# Editing an antibody Fv against a clostridial DUF2007 protein

The starting design is an antibody Fv, with a heavy chain (HC) and a light chain (LC), set against a helical face of a DUF2007 domain-containing protein from Clostridia. All structures are computed, and every statement about binding is a prediction drawn from them, not a measurement.

Target, possibly one domain of the protein: MEWVKLASVRNDLEADLLGGLLDGEGIPVQKKYPRAGQYLKVFLGPVVEVEVWVPVARKEEARRVLEVFLDANPS

Starting design: VH: QVQLQQSGSEMARPGASVKLPCKASGDISSRSWIHWVKQRHGHGPEWIGNIAPALSQTNYAEKFKNKVTLTVDRSSRTVYMHLSRLTSEDSAVYYCTRMGRRDYTHYWGQGTSLTVSS VL: DILMTQTPLSLPVSLGDQASISCRSSQNLLDFSGNYTLEWYLQRPGQSPKLLIYKASERASGVPDRFSGSGSGTDFTLKISRVEAEDLGIYYCFQTLGLIGTFGGGTKLEIK

Computed backbone of the complex, before any changes:
Amino acid sequence: MEWVKLASVRNDLEADLLGGLLDGEGIPVQKKYPRAGQYLKVFLGPVVEVEVWVPVARKEEARRVLEVFLDANPS
Amino acid sequence: QVQLQQSGSEMARPGASVKLPCKASGDISSRSWIHWVKQRHGHGPEWIGNIAPALSQTNYAEKFKNKVTLTVDRSSRTVYMHLSRLTSEDSAVYYCTRMGRRDYTHYWGQGTSLTVSS
Amino acid sequence: DILMTQTPLSLPVSLGDQASISCRSSQNLLDFSGNYTLEWYLQRPGQSPKLLIYKASERASGVPDRFSGSGSGTDFTLKISRVEAEDLGIYYCFQTLGLIGTFGGGTKLEIK
Repeated sequence: MEWVKLASVRNDLEADLLGGLLDGEGIPVQKKYPRAGQYLKVFLGPVVEVEVWVPVARKEEARRVLEVFLDANPS
Repeated sequence: QVQLQQSGSEMARPGASVKLPCKASGDISSRSWIHWVKQRHGHGPEWIGNIAPALSQTNYAEKFKNKVTLTVDRSSRTVYMHLSRLTSEDSAVYYCTRMGRRDYTHYWGQGTSLTVSS
Repeated sequence: DILMTQTPLSLPVSLGDQASISCRSSQNLLDFSGNYTLEWYLQRPGQSPKLLIYKASERASGVPDRFSGSGSGTDFTLKISRVEAEDLGIYYCFQTLGLIGTFGGGTKLEIK
């Protein structure tokens, strides 16, 4: 299964909200922490940048979820 | 240009069910949550729930979760609010609205006036 | 569901007065981006509610600067520095934290 980055979000809580919407559509999700973000998460918790990844085969569905997420959760 | 199109009025008997349409523009249908709001004459608005037409997901206020079901027909870009077991308390104007927070441009349908009477 | 409590229920004023309306939520309305998910609406007779303030303190497009919003956490205030006739109607606070919305009970701004 090949994965692609859908979005970067500002913290772990935002990633979990987006991931919840993706899970509700049956889209598998992986969270990844950029190398600096992984280090900072150990010390700072949910304030570090989080990447949300989805299967390539589900990318277009996931983009629709992202658009709806942004409608309710502006930056 | 009309972004959310609702029927003007509907009538129903107690105990029946009704299905209220809200037709959305392509942009709203593909990118937004559509919210439903009830307002009885002489009362404040009540948030009922929402649906994102592009998704299969819905959210409901606790008060309405056993009264209302939201569905979508994507081919017609129409959201339906289903109301069951109608009583006189369900007589109200029902709005569908886009209350987006990305750009804070709000659209309101004209409202559907539902009258439940014997 | 988050409860929203508005006070007062009715606020009689003379034109030119300052008006102050309070809204309290049952839980903190800070979202994941650090913004308060609190909006203020005005509803005039026969109309749908119109957005005045978003993010607790930001004026919507076209809203006069005599309207100001403030507050944090669970306590929020809408102020009108000089009430004009067009400001009469019912004011509602509204929140949508976590994709579930709630309106406050309303405050009727009316002439003494």

Numbering is sequential along each chain, and residues without an HC or LC label belong to the target. HC R31 and HC R102 form salt bridges with E67, and HC R98 forms one with D71. HC W33, HC A52 and HC L55 gather around V68, while HC S56 and HC Q57 hydrogen-bond to E25. LC F32 lies against L13, E14 and L17. This design is the first running best.

## HC S30->K and HC R98->E

This mutant's predicted grip on the target is far looser than before. HC S30 only grazes V68, but HC R98 pairs with D71, and glutamate would turn that attraction into repulsion. The charge reversal is the likelier cause, though the mutant has no reliable placement to confirm it.

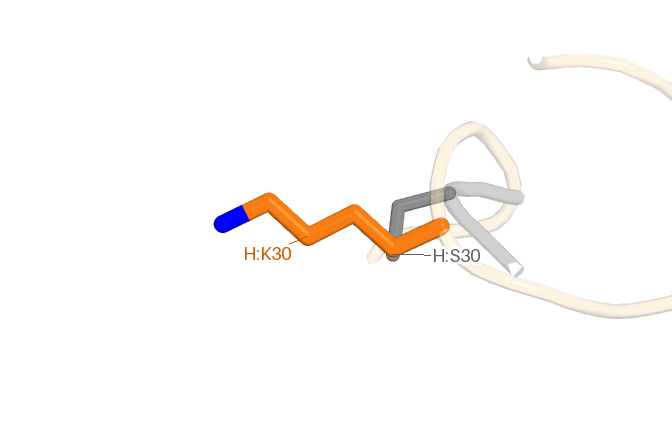
HC S30->K on the earlier pose, with old side chain gray and new orange; target residues, blue in close-ups, are too distant to appear. Dashes in these pictures mark polar contacts in a single prediction; a bond that most other predictions lack is treated as absent in the text.

## HC S56->T, HC R102->Y and LC F32->R

In silico, these edits should sharply lower affinity, and the binding mode becomes uncertain. Tyrosine cannot replace the HC R102 salt bridge with E67, and arginine brings charge to where LC F32 meets L13 and L17. Threonine keeps the hydroxyl that HC S56 offers E25, so it seems the mildest change. Both this mutant and the previous one are dropped.

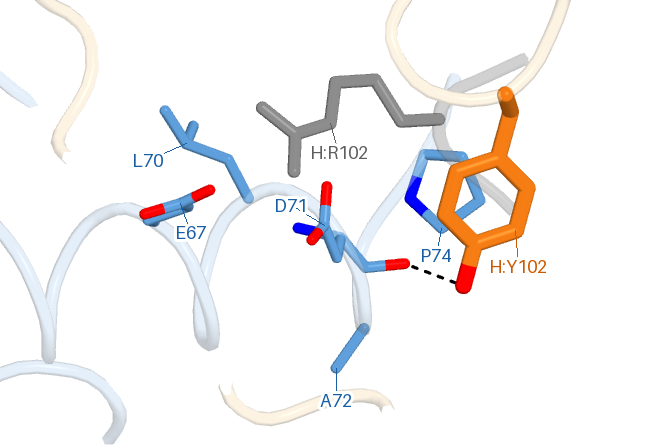
HC R102->Y beside E67, L70 and D71.

## HC R101->K and LC L99->Q

Placed in the running best, these edits favorably shift predicted binding, and both carry forward. In CDR-H3, HC K101 keeps the backbone hydrogen bond to D71 and the contact with P74, but rests against A72 where arginine hydrogen-bonded to its backbone. LC Q99 gives up leucine's faint contacts with L21 and A72, and LC S33 loses its bond to the P74 backbone. These contacts do not explain the gain.

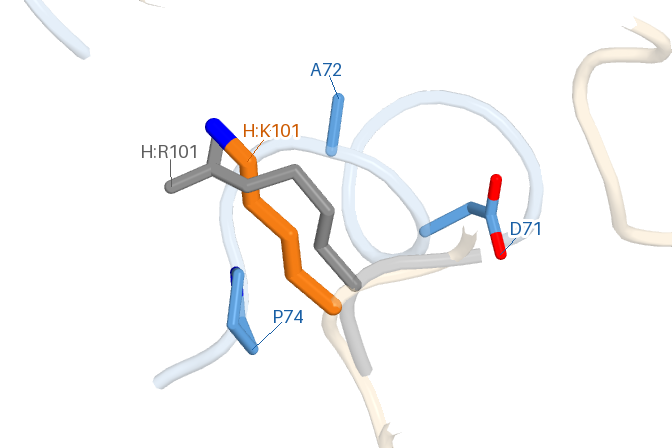
HC R101->K beside D71, A72 and P74.

## HC S32->L and HC G100->Y

This mutant should bind the target much less avidly than the running best, and is set aside. Both original residues are small and sit at the edge of D71. Larger side chains may crowd the polar contacts around that aspartate, although the modeled complex is too uncertain to show a clash.

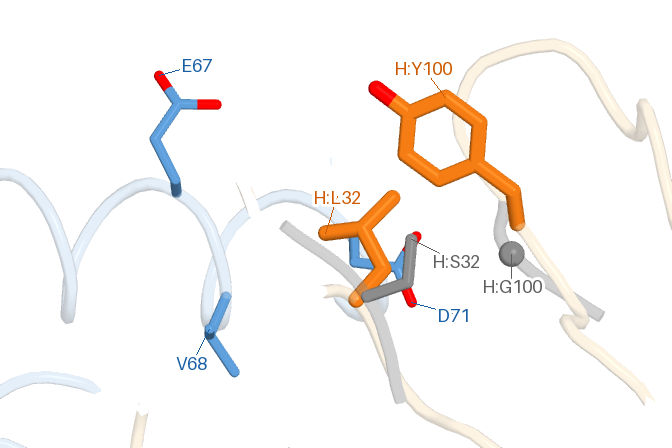
HC G100->Y and HC S32->L on the earlier pose, near E67, V68 and D71.

## HC K101->Y and LC F32->I

The mutant's computed grip is much looser than before, with no dependable pose, so neither edit stays. Tyrosine replaces a flexible cation beside A72 and P74 with a rigid ring. Isoleucine removes the ring with which LC F32 meets L13. Either change in shape could spoil the fit.

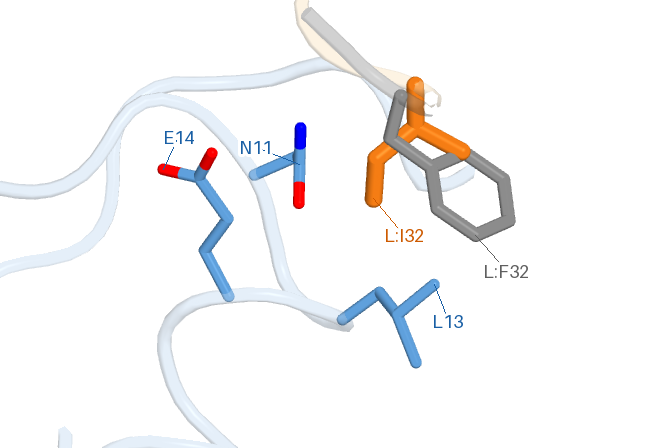
LC F32->I beside N11, L13 and E14.

## HC R102->K and LC F32->L

In silico, this pair should greatly lower affinity, and it is discarded without a convincing placement. Both swaps look conservative. However, HC R102 engages both the side chain and backbone of E67 while lying along L70 and D71, and lysine's single amine may not manage all that. Leucine may also cover L13 less well than phenylalanine.

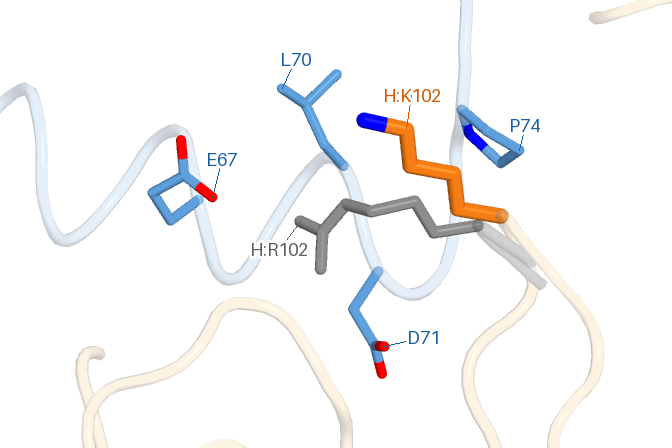
HC R102->K on the earlier pose, near E67, L70 and D71.

## HC L55->W, HC R102->G and LC S33->K

These edits shift predicted binding very unfavorably, and the running best stands. No trustworthy pose emerges, but each edit carries a risk. Tryptophan may be too large for the space HC L55 fills among E25, V65 and V68. Glycine deletes the salt bridge from HC R102 to E67. LC S33 currently hydrogen-bonds to R10 and E14, and lysine there could be repelled by R10.

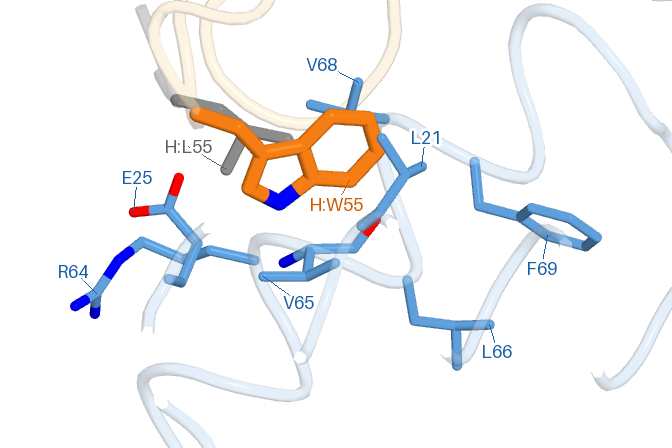
HC L55->W on the earlier pose, among E25, V65 and V68.

## HC R31->K and HC R102->Y

This mutant should bind far less avidly than the running best, and is not kept. It alters both salt-bridge partners of E67, shortening one and making the other neutral. Weaker anchoring at that glutamate may be why the model cannot settle on a placement.

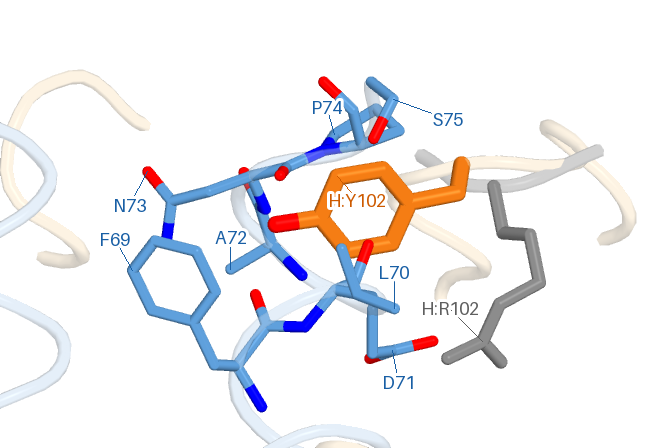
HC R102->Y on the earlier pose, near L70, D71 and P74.

## HC Q57->R and HC R102->H

The predicted grip is far looser than before, the pose is unresolved, and the edits are dropped. Arginine might seem a good partner for E25, but HC Q57 already hydrogen-bonds to it and to the L21 backbone, an arrangement a longer side chain could overshoot. At HC 102, a short and mostly neutral histidine is unlikely to preserve the salt bridge with E67.

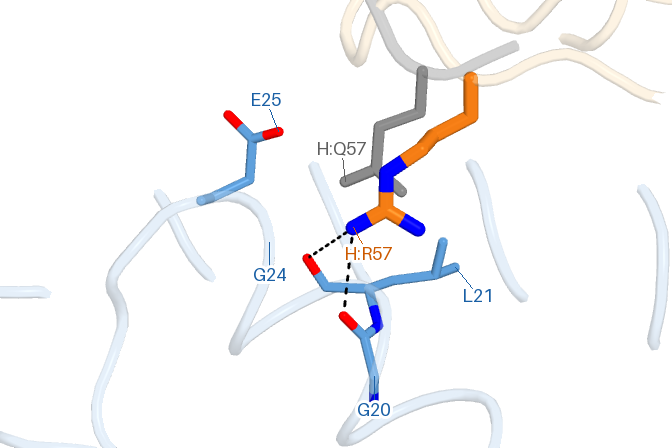
HC Q57->R beside L21, G24 and E25.

## HC L55->I and LC S33->G

In silico, these edits should raise affinity, and the mutant becomes the running best. HC I55 meets the same E25, V65 and V68 as leucine, and its branching may suit this largely nonpolar spot. LC G33 surrenders serine's hydrogen bonds to R10 and E14, and just brushes R10. Those bonds appear dispensable, but the contacts do not reveal which edit helps.

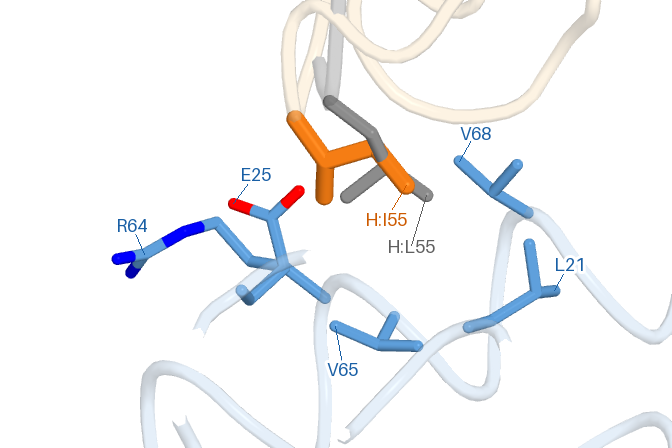
HC L55->I among E25, V65 and V68.

## HC S32->N, HC I55->T and HC G100->H

Placed in the running best, these edits shift predicted binding strongly for the worse and are rejected. Threonine keeps isoleucine's branching but offers less nonpolar surface to V65 and V68. The other edits again enlarge the small residues bordering D71. Without a credible pose, lost burial and crowding both remain possible.

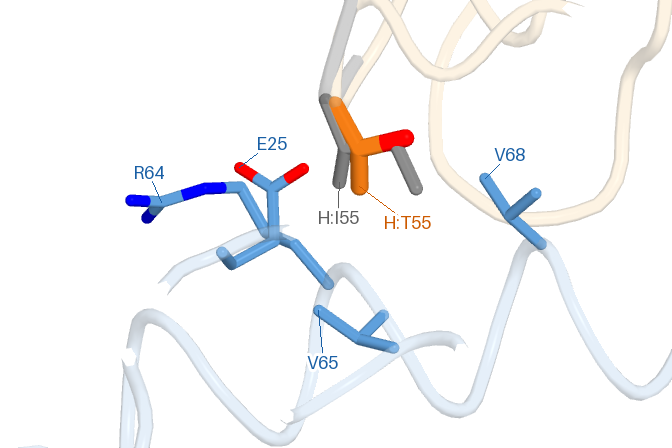
HC I55->T on the earlier pose, near E25, V65 and V68.

## HC R31->H and HC G100->K

This mutant should bind much less avidly than the running best, which stays. Its placement is uncertain, but histidine probably forfeits the HC R31 salt bridge with E67. Lysine at HC 100 could in principle attract D71, yet any such benefit fails to rescue the pair, perhaps because only glycine fits comfortably there.

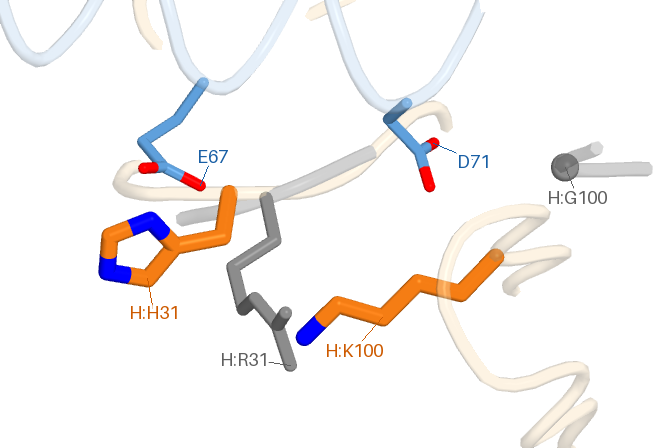
HC R31->H and HC G100->K beside E67 and D71.

## HC W33->R and LC F32->R

The modeled grip is much looser than before, with no clear binding mode, and the mutant is abandoned. HC W33 spans L21, V68 and D71 and hydrogen-bonds to the V68 backbone, while LC F32 covers L13, E14 and L17. Despite the nearby acids, putting charges against these leucines and valine is probably costly.

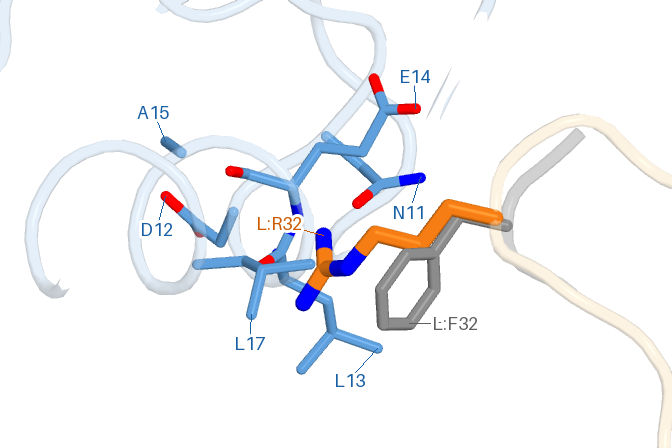
LC F32->R on the earlier pose, near L13, E14 and L17.

## HC S56->G, LC T96->N and LC G98->F

In silico, this combination should raise affinity, and all its edits enter the running best. HC S56 has by now lost its steady hold on E25, so glycine sacrifices little. LC 96 makes no lasting target contact before or after, and LC F98 only skims L17. Elsewhere, LC Q99 settles against A72 and LC F32 leaves E14. A subtle reshaping of CDR-L3 may contribute, though no single edit can be credited.

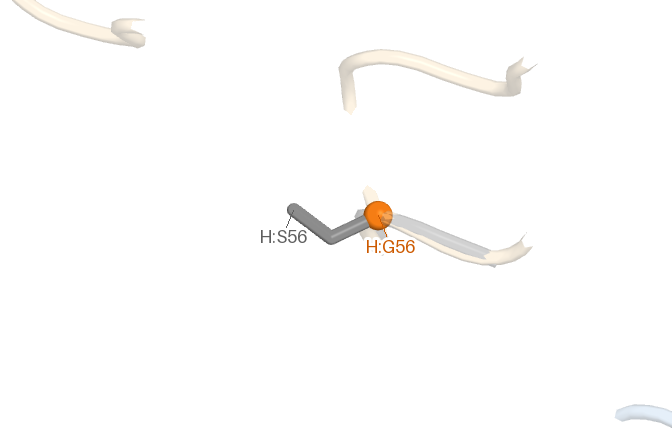
HC S56->G, with no target residue near enough to draw.

## HC S32->T, HC R102->Y and LC F32->V

These edits shift predicted binding very unfavorably and are not adopted. The Fv moves to a different pose. HC Y102 leaves E67 and L70 for D16, G19, V29 and K31, and LC V32 leaves L13 and L17 for M1 and P28. HC T32 grazes L13 and L17 instead of D71. The new contacts appear to be poor compensation for the original anchors.

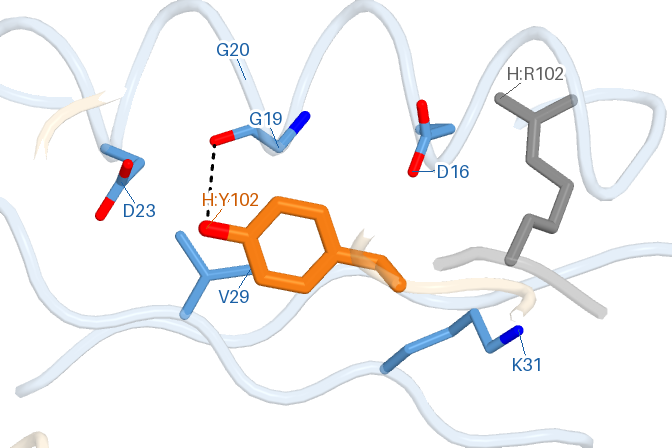
HC R102->Y, with the old binder laid onto the new pose, near D16, G19, V29 and K31.

## HC R31->K and HC W33->F

This mutant should bind far less avidly than the running best, and is dropped. HC K31 keeps the charge but loses the salt bridge with E67. HC F33 retains contact with V68 and the backbone bond to D71, but no longer reaches L21 and has no indole NH to offer the V68 backbone. HC Q57 also loses its hydrogen bonds to L21 and E25. Matching charge and aromatic character seems insufficient when reach and donor groups change.

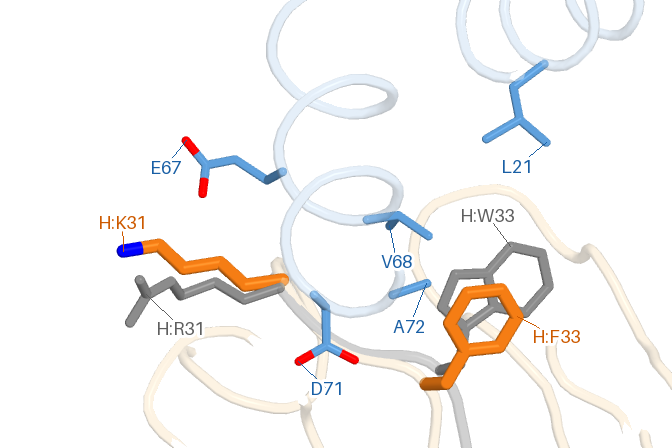
HC W33->F and HC R31->K beside L21, E67, V68 and D71.

## The overall best design

The best design carries HC L55->I, S56->G and R101->K, with LC S33->G, T96->N, G98->F and L99->Q. It is predicted to bind far better than the start, through a confidently modeled interface.

Final design: VH: QVQLQQSGSEMARPGASVKLPCKASGDISSRSWIHWVKQRHGHGPEWIGNIAPAIGQTNYAEKFKNKVTLTVDRSSRTVYMHLSRLTSEDSAVYYCTRMGKRDYTHYWGQGTSLTVSS VL: DILMTQTPLSLPVSLGDQASISCRSSQNLLDFGGNYTLEWYLQRPGQSPKLLIYKASERASGVPDRFSGSGSGTDFTLKISRVEAEDLGIYYCFQNLFQIGTFGGGTKLEIK

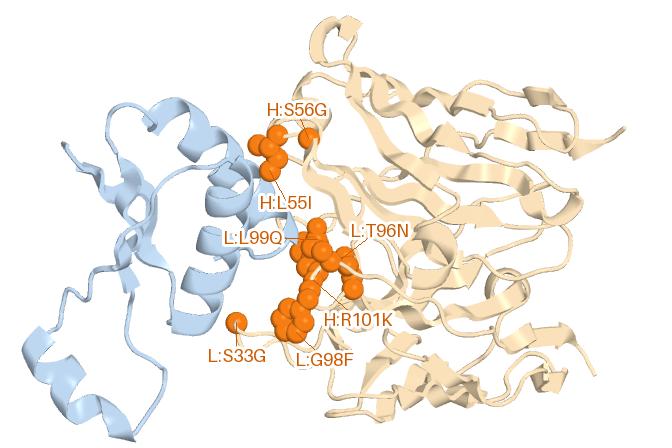
The final complex, with target pale blue, binder pale orange and changed side chains as orange spheres.

## What this target wants from a binder

The predictions favor arginines at HC 31 and HC 102 for E67, and at HC 98 for D71. They favor tryptophan at HC 33, covering L21 and V68 while hydrogen-bonding to the target backbone. A medium-sized aliphatic residue suits HC 55 beside V65 and V68, glutamine at HC 57 links L21 and E25, and phenylalanine at LC 32 covers L13 and L17. Gains come with edits around this core, including lysine at HC 101, glycine at HC 56 and LC 33, and changes in CDR-L3.

The models argue against enlarging HC S32 or HC G100 beside D71, adding charge over the nonpolar patches, or replacing the anchoring arginines and aromatics, even with close relatives. Because every mutant combines edits, each single-position preference remains an inference.